Fitting a nanobody to an FeS cluster biogenesis protein

A loop lysine marks this site on the target, an FeS cluster biogenesis domain-containing protein from Bacillota. Nearby, strands bearing leucine, tyrosine and phenylalanine meet one face of a helix. All structures and binding outcomes here are computed predictions, not measurements.

Target sequence: MKINITNTAKENLDKILEASGKEYFKLVPGSRSCCDIIFTLVASDKSENDKMYENDKYKFLIEEDLDGIYDKIDVDYITEGFTKGFSIVAK

Starting nanobody: EVQLVESGGGLVQAGGSLGLSCSASGLTISDYDMGWYRQAPGKQREFVARIYDDGGTLYADTVKGRFTISRDNAKNTVYLQMNSLKPEDTAVYYCSSGLGNVILYWGQGTLVTVSS

Structure prediction before any mutation:
């Protein structure tokens, strides 16, 4: 599984690390569209059943039951429009 | 030390109104997306309302038209006006600060009980 992170997302992930004091970002399923899965982020400690994926300095966790289902996760931070925040889509 | 302190909770009859306040210390609320979540007994904490740093608002469908979030940056305070209250609105209400849908700080909560 490959995790892609935009520069705007990196800036905001850094703010979360500073504020939370946690080391990991756990990917939690939100809703499902036709061809994509939408996740949310939680700053977290690592559990035994978590699989870890790393991009740059950012460490992501996914539950073992969800590991291997997705090829790619795209992490962005949306700064325009009505719903601002992290956009996390799995394919 | 960041603190978010809620006030204004209490007992109210169905159809009534109640205003909540959240005073922040240790952070400047104009730099954050501020919000309200609630947790009824035996349920997961759920989103109620958010006010973004640019003034935009977002509401859960269950409270749209009844609840209004606002902020006063000069007082470092966030508000939730709750109208047309229903027994289903009974919960502990938590103030939050964060980045969009990711929450960084929580308040201790204030209990709202809506009697029929």
């Amino acid at each position: 599984m490959k995790i892609n992170i935009t520069n705007t997302a990196k800036e905001n992930l850094d703010k979360i690390l500073e504020a939370s004091g946690k080391e990991y970002f756990k990917l939690v399923p939100g809703s499902r569209s036709c061809c994509d899965i939408i996740f949310t982020l939680v700053a977290s400690d690592k559990s035994e059943n978590d699989k870890m994926y790393e991009n740059d300095k950012y460490k992501f966790l996914i539950e073992e039951d969800l590991d291997g289902i997705y090829d790619k996760i795209d992490v962005d931070y949306i700064t325009e429009g009505f719903t601002k925040g992290f956009s996390i889509v799995a394919k | 030390e960041v603190q978010l302190v809620e006030s204004g909770g209490g007992l109210v009859q169905a159809g009534g109104s109640l205003g909540l306040s959240c005073s922040a210390s240790g952070l400047t609320i104009s730099d954050y997306d501020m919000g309200w979540y609630r947790q009824a007994p035996g349920k997961q904490r759920e989103f109620v309302a958010r006010i973004y740093d640019d003034g935009g608002t977002l509401y859960a469908d269950t409270v749209k038209g009844r609840f209004t979030i606002s902020r006063d940056n000069a007082k470092n305070t966030v508000y939730l006006q709750m109208n047309s209250l229903k027994p289903e609105d009974t919960a502990v209400y938590y103030c939050s600060s964060g980045l969009g849908n990711v929450i960084l700080y929580w308040g201790q909560g204030t209990l709202v009980t809506v009697s029929s």

Numbering is sequential along each chain and follows no antibody scheme. Every substitution is made in the binder, on the working design: the best so far, initially the starting nanobody.

Problem. Binder Leu99, in CDR3, rests against Lys15 of the target helix. What does L99V do?

Solution. Predicted affinity is higher, and Val99 joins the working design. It packs against target Asn12, Ile16 and Tyr77. Elsewhere, binder Tyr32, Asp53 and Asn101 gain contacts with target Ala19, Lys15 and Gly85, respectively. The shorter hydrophobic side chain may let the binder settle closer.

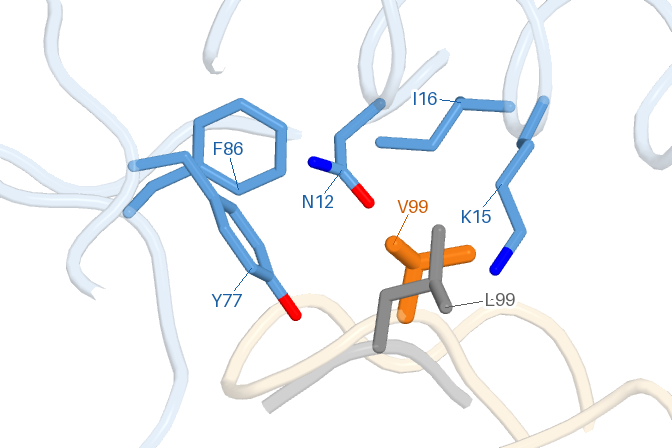
L99V, with the old side chain gray, the new one orange, and target Asn12, Lys15, Ile16, Tyr77 and Phe86 blue. These views use one predicted model apiece and draw its polar contacts as dashes; the discussion ignores those that don't recur across predictions.

Problem. In CDR2, Asp54 forms a salt bridge with the target's loop lysine, Lys84. Does the extra length of D54E matter?

Solution. Predicted binding is about the same, so Asp54 stays. Glutamate keeps the bridge and adds packing against the lysine, suggesting that either acid can reach this flexible partner.

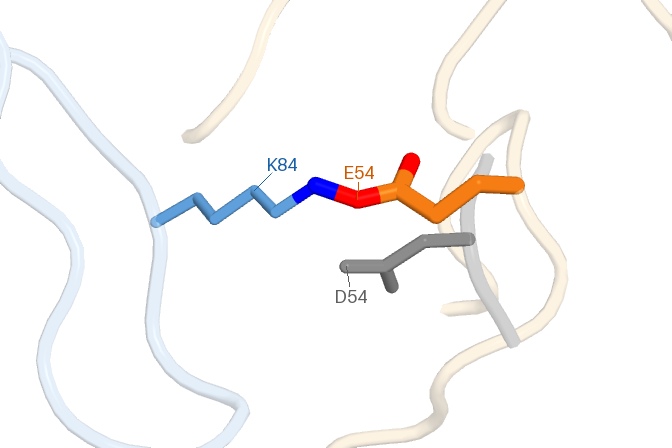
D54E beside target Lys84.

Problem. Tyr52 of CDR2 lies against target Thr83 and Lys84, hydrogen bonding to the lysine's backbone. How does Y52R fare?

Solution. The variant is a far poorer predicted binder, with no reliable placement on the target. Arginine probably sacrifices the ring's fit while bringing positive charge next to the lysine.

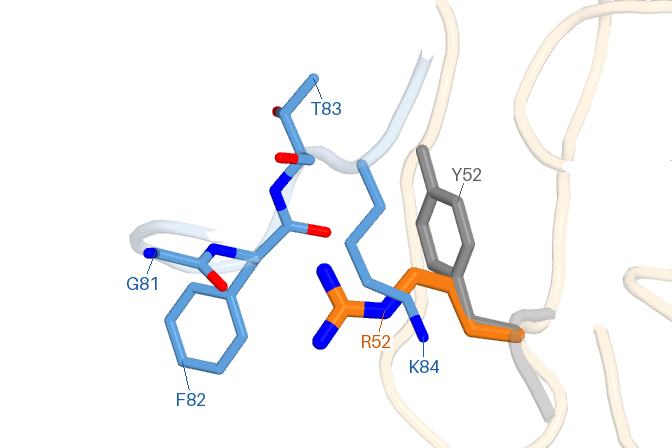
Y52R laid onto the earlier design's pose, near target Phe82, Thr83 and Lys84.

Problem. Binder Val99 touches target Asn12, Ile16 and Tyr77. What follows from V99D?

Solution. Predicted binding is much weaker, and the bound arrangement is uncertain. Aspartate is close to valine in size, so the likely cost is burying a charge against hydrophobic surface.

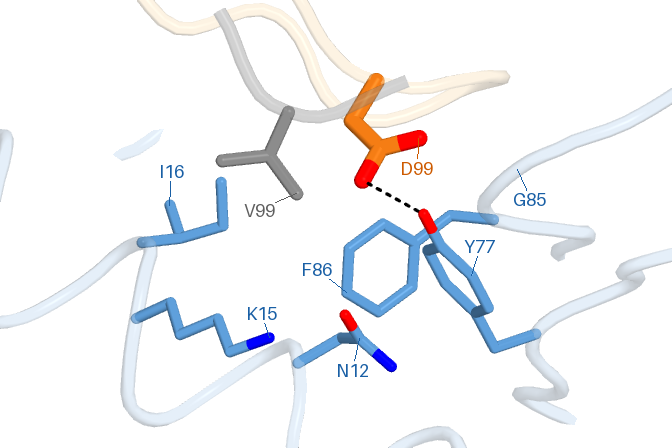
V99D among target Asn12, Lys15, Ile16 and Tyr77.

Problem. V99K offers the opposite charge to valine's same three neighbours. What happens?

Solution. Predicted affinity is far lower, and no dependable complex emerges. With both charges disfavored, this spot appears to need a nonpolar side chain, and Val99 stays.

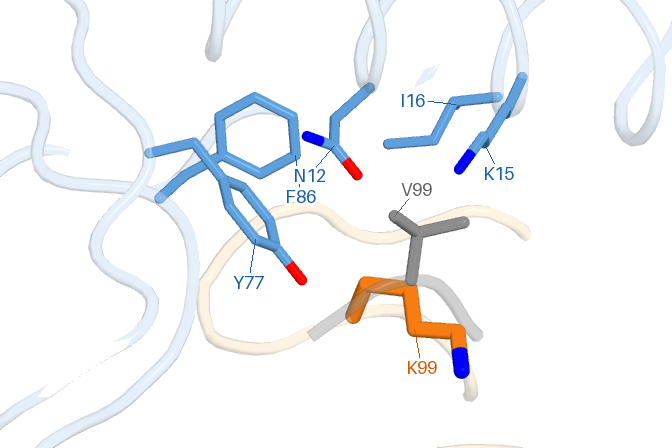
V99K among target Asn12, Lys15, Ile16 and Tyr77.

Problem. Tyr105 of CDR3 hydrogen bonds to the backbone of target Ala19. What is the effect of Y105V?

Solution. Predicted affinity hardly changes, and Tyr105 is retained. Valine makes no lasting target contact, but binder Asp31 gains a backbone hydrogen bond to target Lys15, which binder Val99 now touches too. These gains may offset the loss.

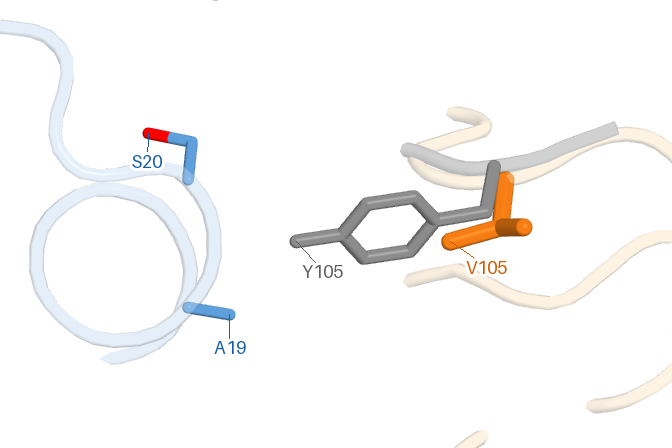
Y105V beside target Ala19 and Ser20.

Problem. Gly56 in CDR2 has no consistent target partner, while Leu104 in CDR3 touches target Ile16. How does G56D/L104V compare?

Solution. Predicted binding is much stronger, and both substitutions enter the working design. Asp56 packs against target Lys84 and forms a salt bridge with it, while Val104 sits on target Ala19 and Ser20. Binder Val99 adds packing with target Lys15, and binder Asn101 with target Phe86. Charge pairing and an easier fit along the helix are both plausible causes, but their shares cannot be separated.

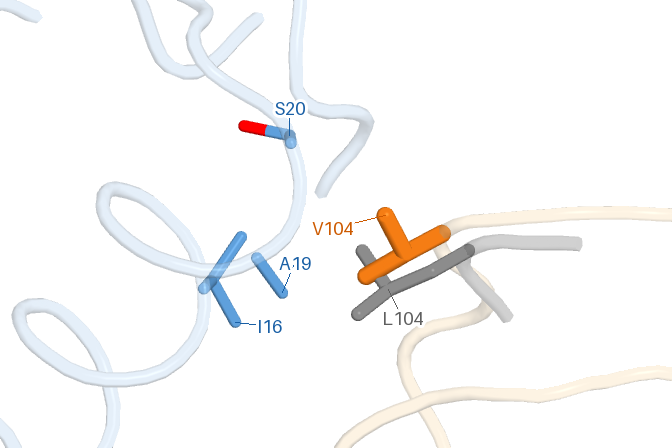
L104V beside target Ile16, Ala19 and Ser20.

Problem. Asp53 in CDR2 makes a salt bridge with target Lys15. What does D53I change?

Solution. Predicted binding is essentially unchanged, and Asp53 remains. Isoleucine finds no regular partner on the target. The lost bridge may be worth little, as is common when water competes for the charges.

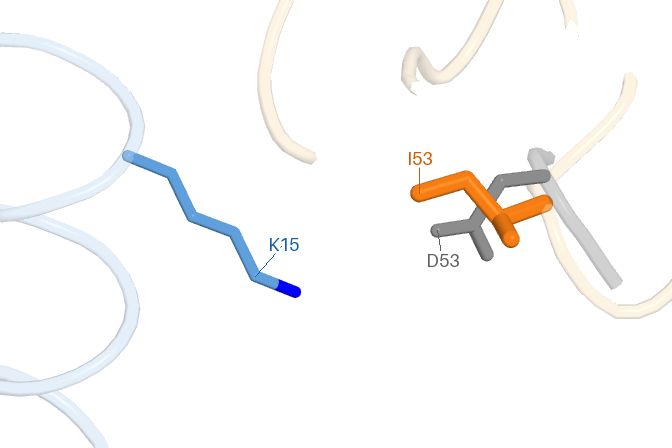
D53I beside target Lys15.

Problem. Tyr32 of CDR1 leans on target Ala19. What comes of Y32M?

Solution. This variant is a better predicted binder and becomes the working design. Met32 touches the same alanine, while binder Val99 and Gly100 lose their packing and backbone hydrogen bond, respectively, with target Tyr77. Flexible methionine may suit the helix surface, but the contacts do not explain the gain.

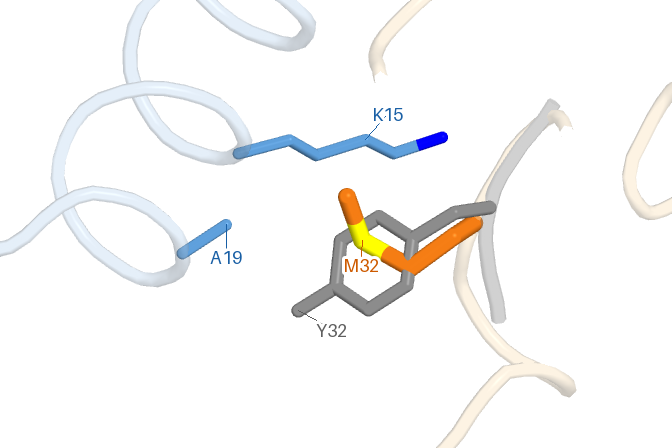
Y32M beside target Lys15 and Ala19.

Problem. Gly100 of CDR3 only grazes target Tyr77, Lys84 and Gly85. How does G100S affect binding?

Solution. The substitution is predicted to weaken binding greatly, leaving no well-defined complex. Glycine may permit a backbone turn or a close approach that even a small side chain obstructs.

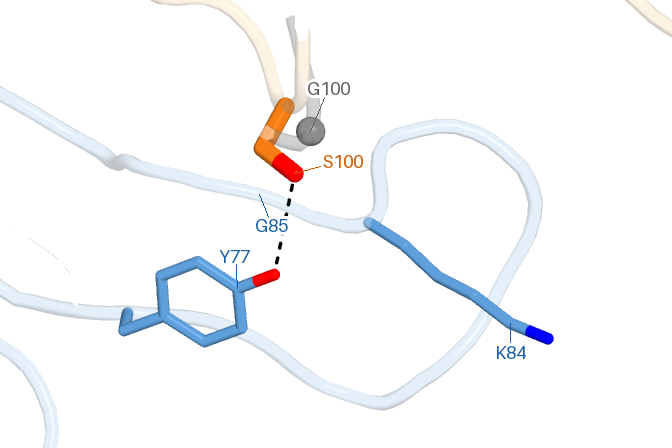
G100S near target Tyr77, Lys84 and Gly85.

Problem. Binder Tyr52 still packs against target Lys84 and bonds to its backbone. With binder Asp56 now nearby, what does Y52R do?

Solution. Predicted affinity is again far lower, without a trustworthy pose. The added acid apparently cannot make arginine a substitute for tyrosine's ring and hydroxyl.

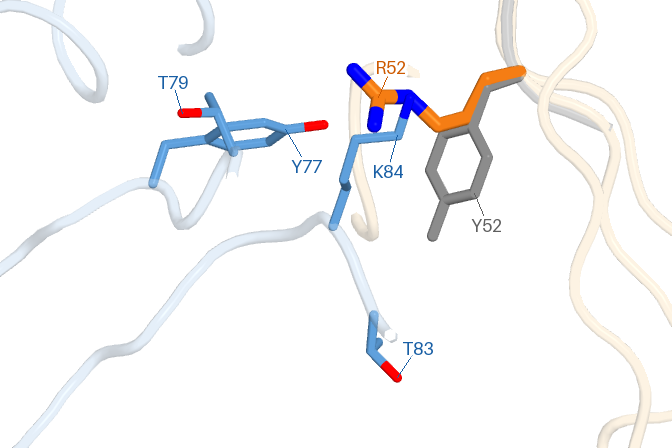
Y52R laid onto the earlier design's pose, near target Tyr77, Thr83 and Lys84.

Problem. Binder Val99 now contacts target Asn12, Lys15, Ile16 and Phe86, and binder Val104 contacts target Ser20. What if V99L/V104L restores both leucines?

Solution. Predicted binding is far weaker. Leu99 keeps only target Lys15 and Ile16, and Leu104 merely brushes target Ile16 and Ala19. Binder Met32 and Asn101 lose their packing as well. The longer side chains, singly or together, may prop the surfaces apart.

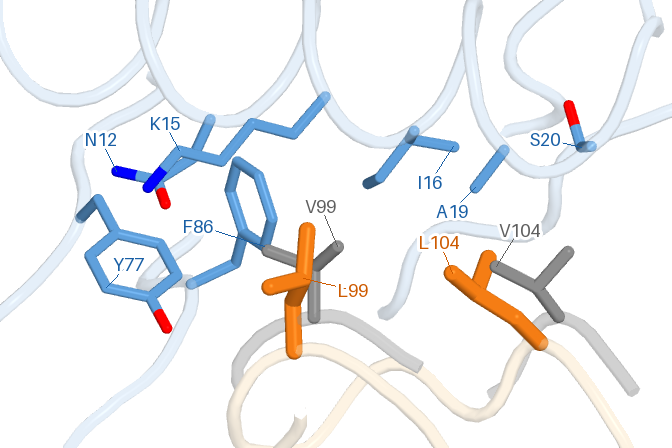
V99L/V104L with target Asn12, Lys15, Ile16, Ala19, Ser20 and Phe86.

Problem. Next to the lightly touching Gly100, binder Asn101 lies against target Gly85 and Phe86 and hydrogen bonds to the latter's backbone. What results from G100P/N101F?

Solution. The pair makes a much poorer predicted binder that cannot be placed with confidence. Proline restricts the backbone, and phenylalanine replaces a small polar amide with a bulky ring. Either could disrupt the fit against the target strand.

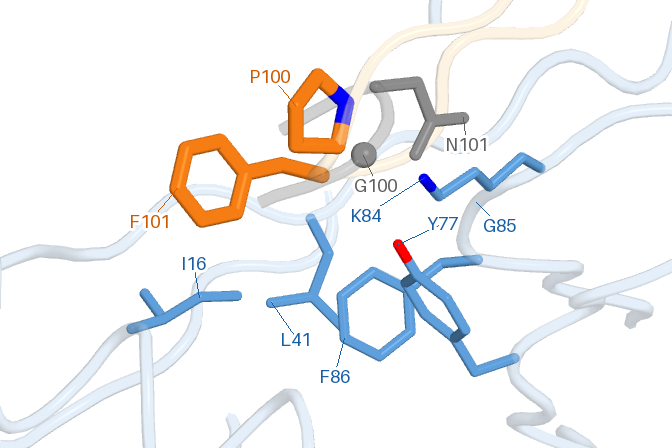
G100P/N101F near target Tyr77, Lys84, Gly85 and Phe86.

Problem. Binder Asp56 pairs with target Lys84, and binder Val104 rests on target Ser20. How does D56T/V104K fare?

Solution. Predicted affinity is much lower. Thr56 scarcely reaches the target lysine. Binder Lys104 hydrogen bonds to the backbone of target Ile16 and touches Ala19, and binder Val99 regains target Tyr77. The lost salt bridge, the long charged side chain at the helix, or both probably outweigh these additions.

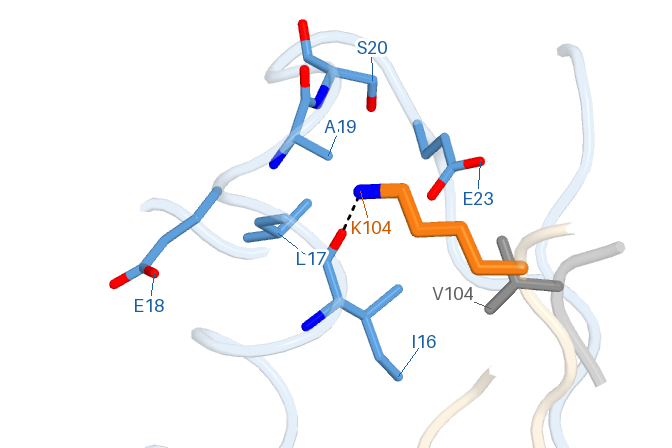
V104K beside target Ile16, Ala19 and Ser20.

Problem. Binder Asn101 meets target Gly85 and Phe86, while binder Val104 meets target Ser20. What does N101H/V104W do?

Solution. It is predicted to weaken binding sharply, and no reliable contacts can be assigned. Both new side chains are larger rings, so crowding is plausible, though neither can be blamed individually.

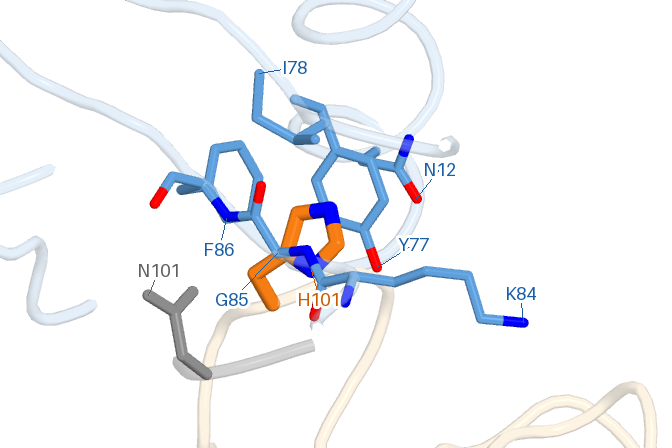
N101H laid onto the earlier design's pose, near target Tyr77, Gly85 and Phe86.

Problem. Binder Val99 sits between the target's helix and its Phe86, with binder Gly100 skimming target Tyr77, Lys84 and Gly85. What follows from V99W/G100L?

Solution. Predicted binding is far weaker, with no clear docking geometry. Tryptophan may overfill valine's space, and leucine may remove the freedom that glycine provides. Either fits the earlier variants at these positions.

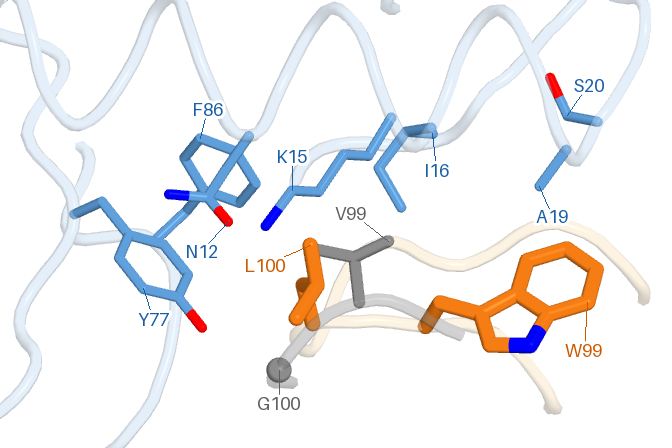
V99W/G100L among target Asn12, Lys15, Ile16, Tyr77 and Phe86.

Problem. Binder Tyr105 now packs against target Ala19 as well as bonding to its backbone. What is the effect of Y105K?

Solution. Predicted affinity is lower. Lys105 holds no persistent target contact, although binder Gly100 recovers its backbone hydrogen bond to target Tyr77. Since valine was tolerated here earlier, lysine's charge may be the trouble, or tyrosine may matter more in the present working design.

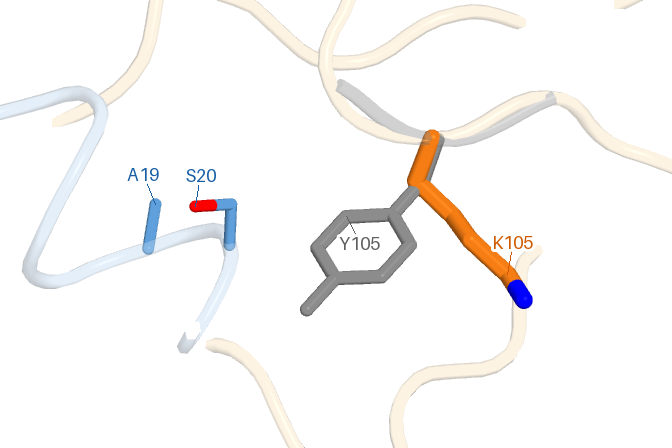
Y105K beside target Ala19 and Ser20.

Problem. Binder Val104 touches target Ser20. How does V104F compare?

Solution. The variant is a far poorer predicted binder. Yet Phe104 reaches target Ile16, Ala19 and Ser20, and binder Tyr105 gains packing with that serine and a hydrogen bond to its backbone. The contacts do not account for the loss, though the large ring may strain the fit elsewhere.

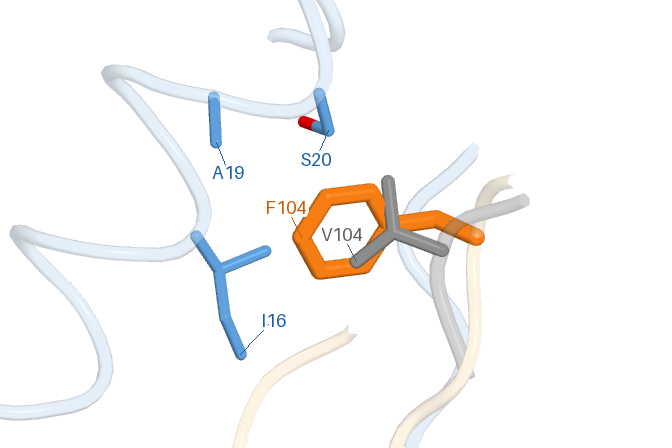
V104F beside target Ile16, Ala19 and Ser20.

The best design overall carries Y32M/G56D/L99V/L104V. Its predicted binding is far stronger than that of the starting nanobody, and its interface is modelled with confidence.

Final sequence: EVQLVESGGGLVQAGGSLGLSCSASGLTISDMDMGWYRQAPGKQREFVARIYDDGDTLYADTVKGRFTISRDNAKNTVYLQMNSLKPEDTAVYYCSSGVGNVIVYWGQGTLVTVSS

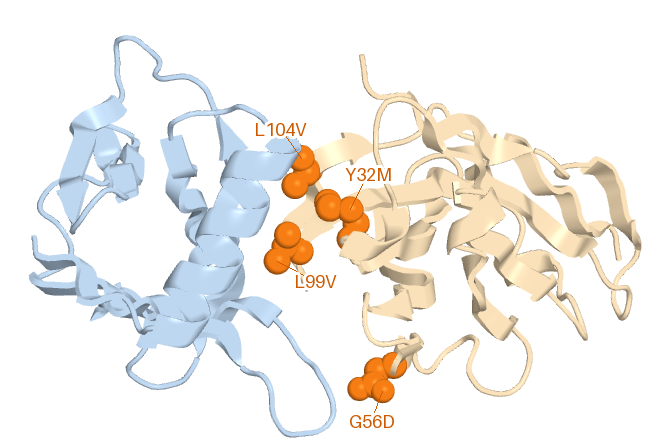
The final complex, with the target pale blue, the binder pale orange, and side chains that differ from the start as orange spheres.

Around target Lys84, the predictions favor an aromatic ring accompanied by acids. Binder Tyr52 packs there and bonds to the backbone, while Asp56 and either aspartate or glutamate at 54 supply salt bridges. Binder Leu58 rests on neighbouring target Thr83.

Between helix and strands, they favor a compact CDR3: valine at 99, glycine at 100, and Asn101 bonding to the backbone of target Phe86. Binder Val102, never varied, packs against target Ile16, Leu41 and Phe86. Near target Ala19 and Ser20, the preferred binder residues are a flexible Met32 and a small Val104, with Tyr105 alongside.

The predictions argue against arginine at binder position 52, charge at 99, replacing Gly100, a bulky ring at 104 and lysine at 105. Rings at 99 and 101 are also suspect, though they appear only in paired substitutions. On this surface, a close fit seems to serve predicted affinity better than extra contacts from larger side chains.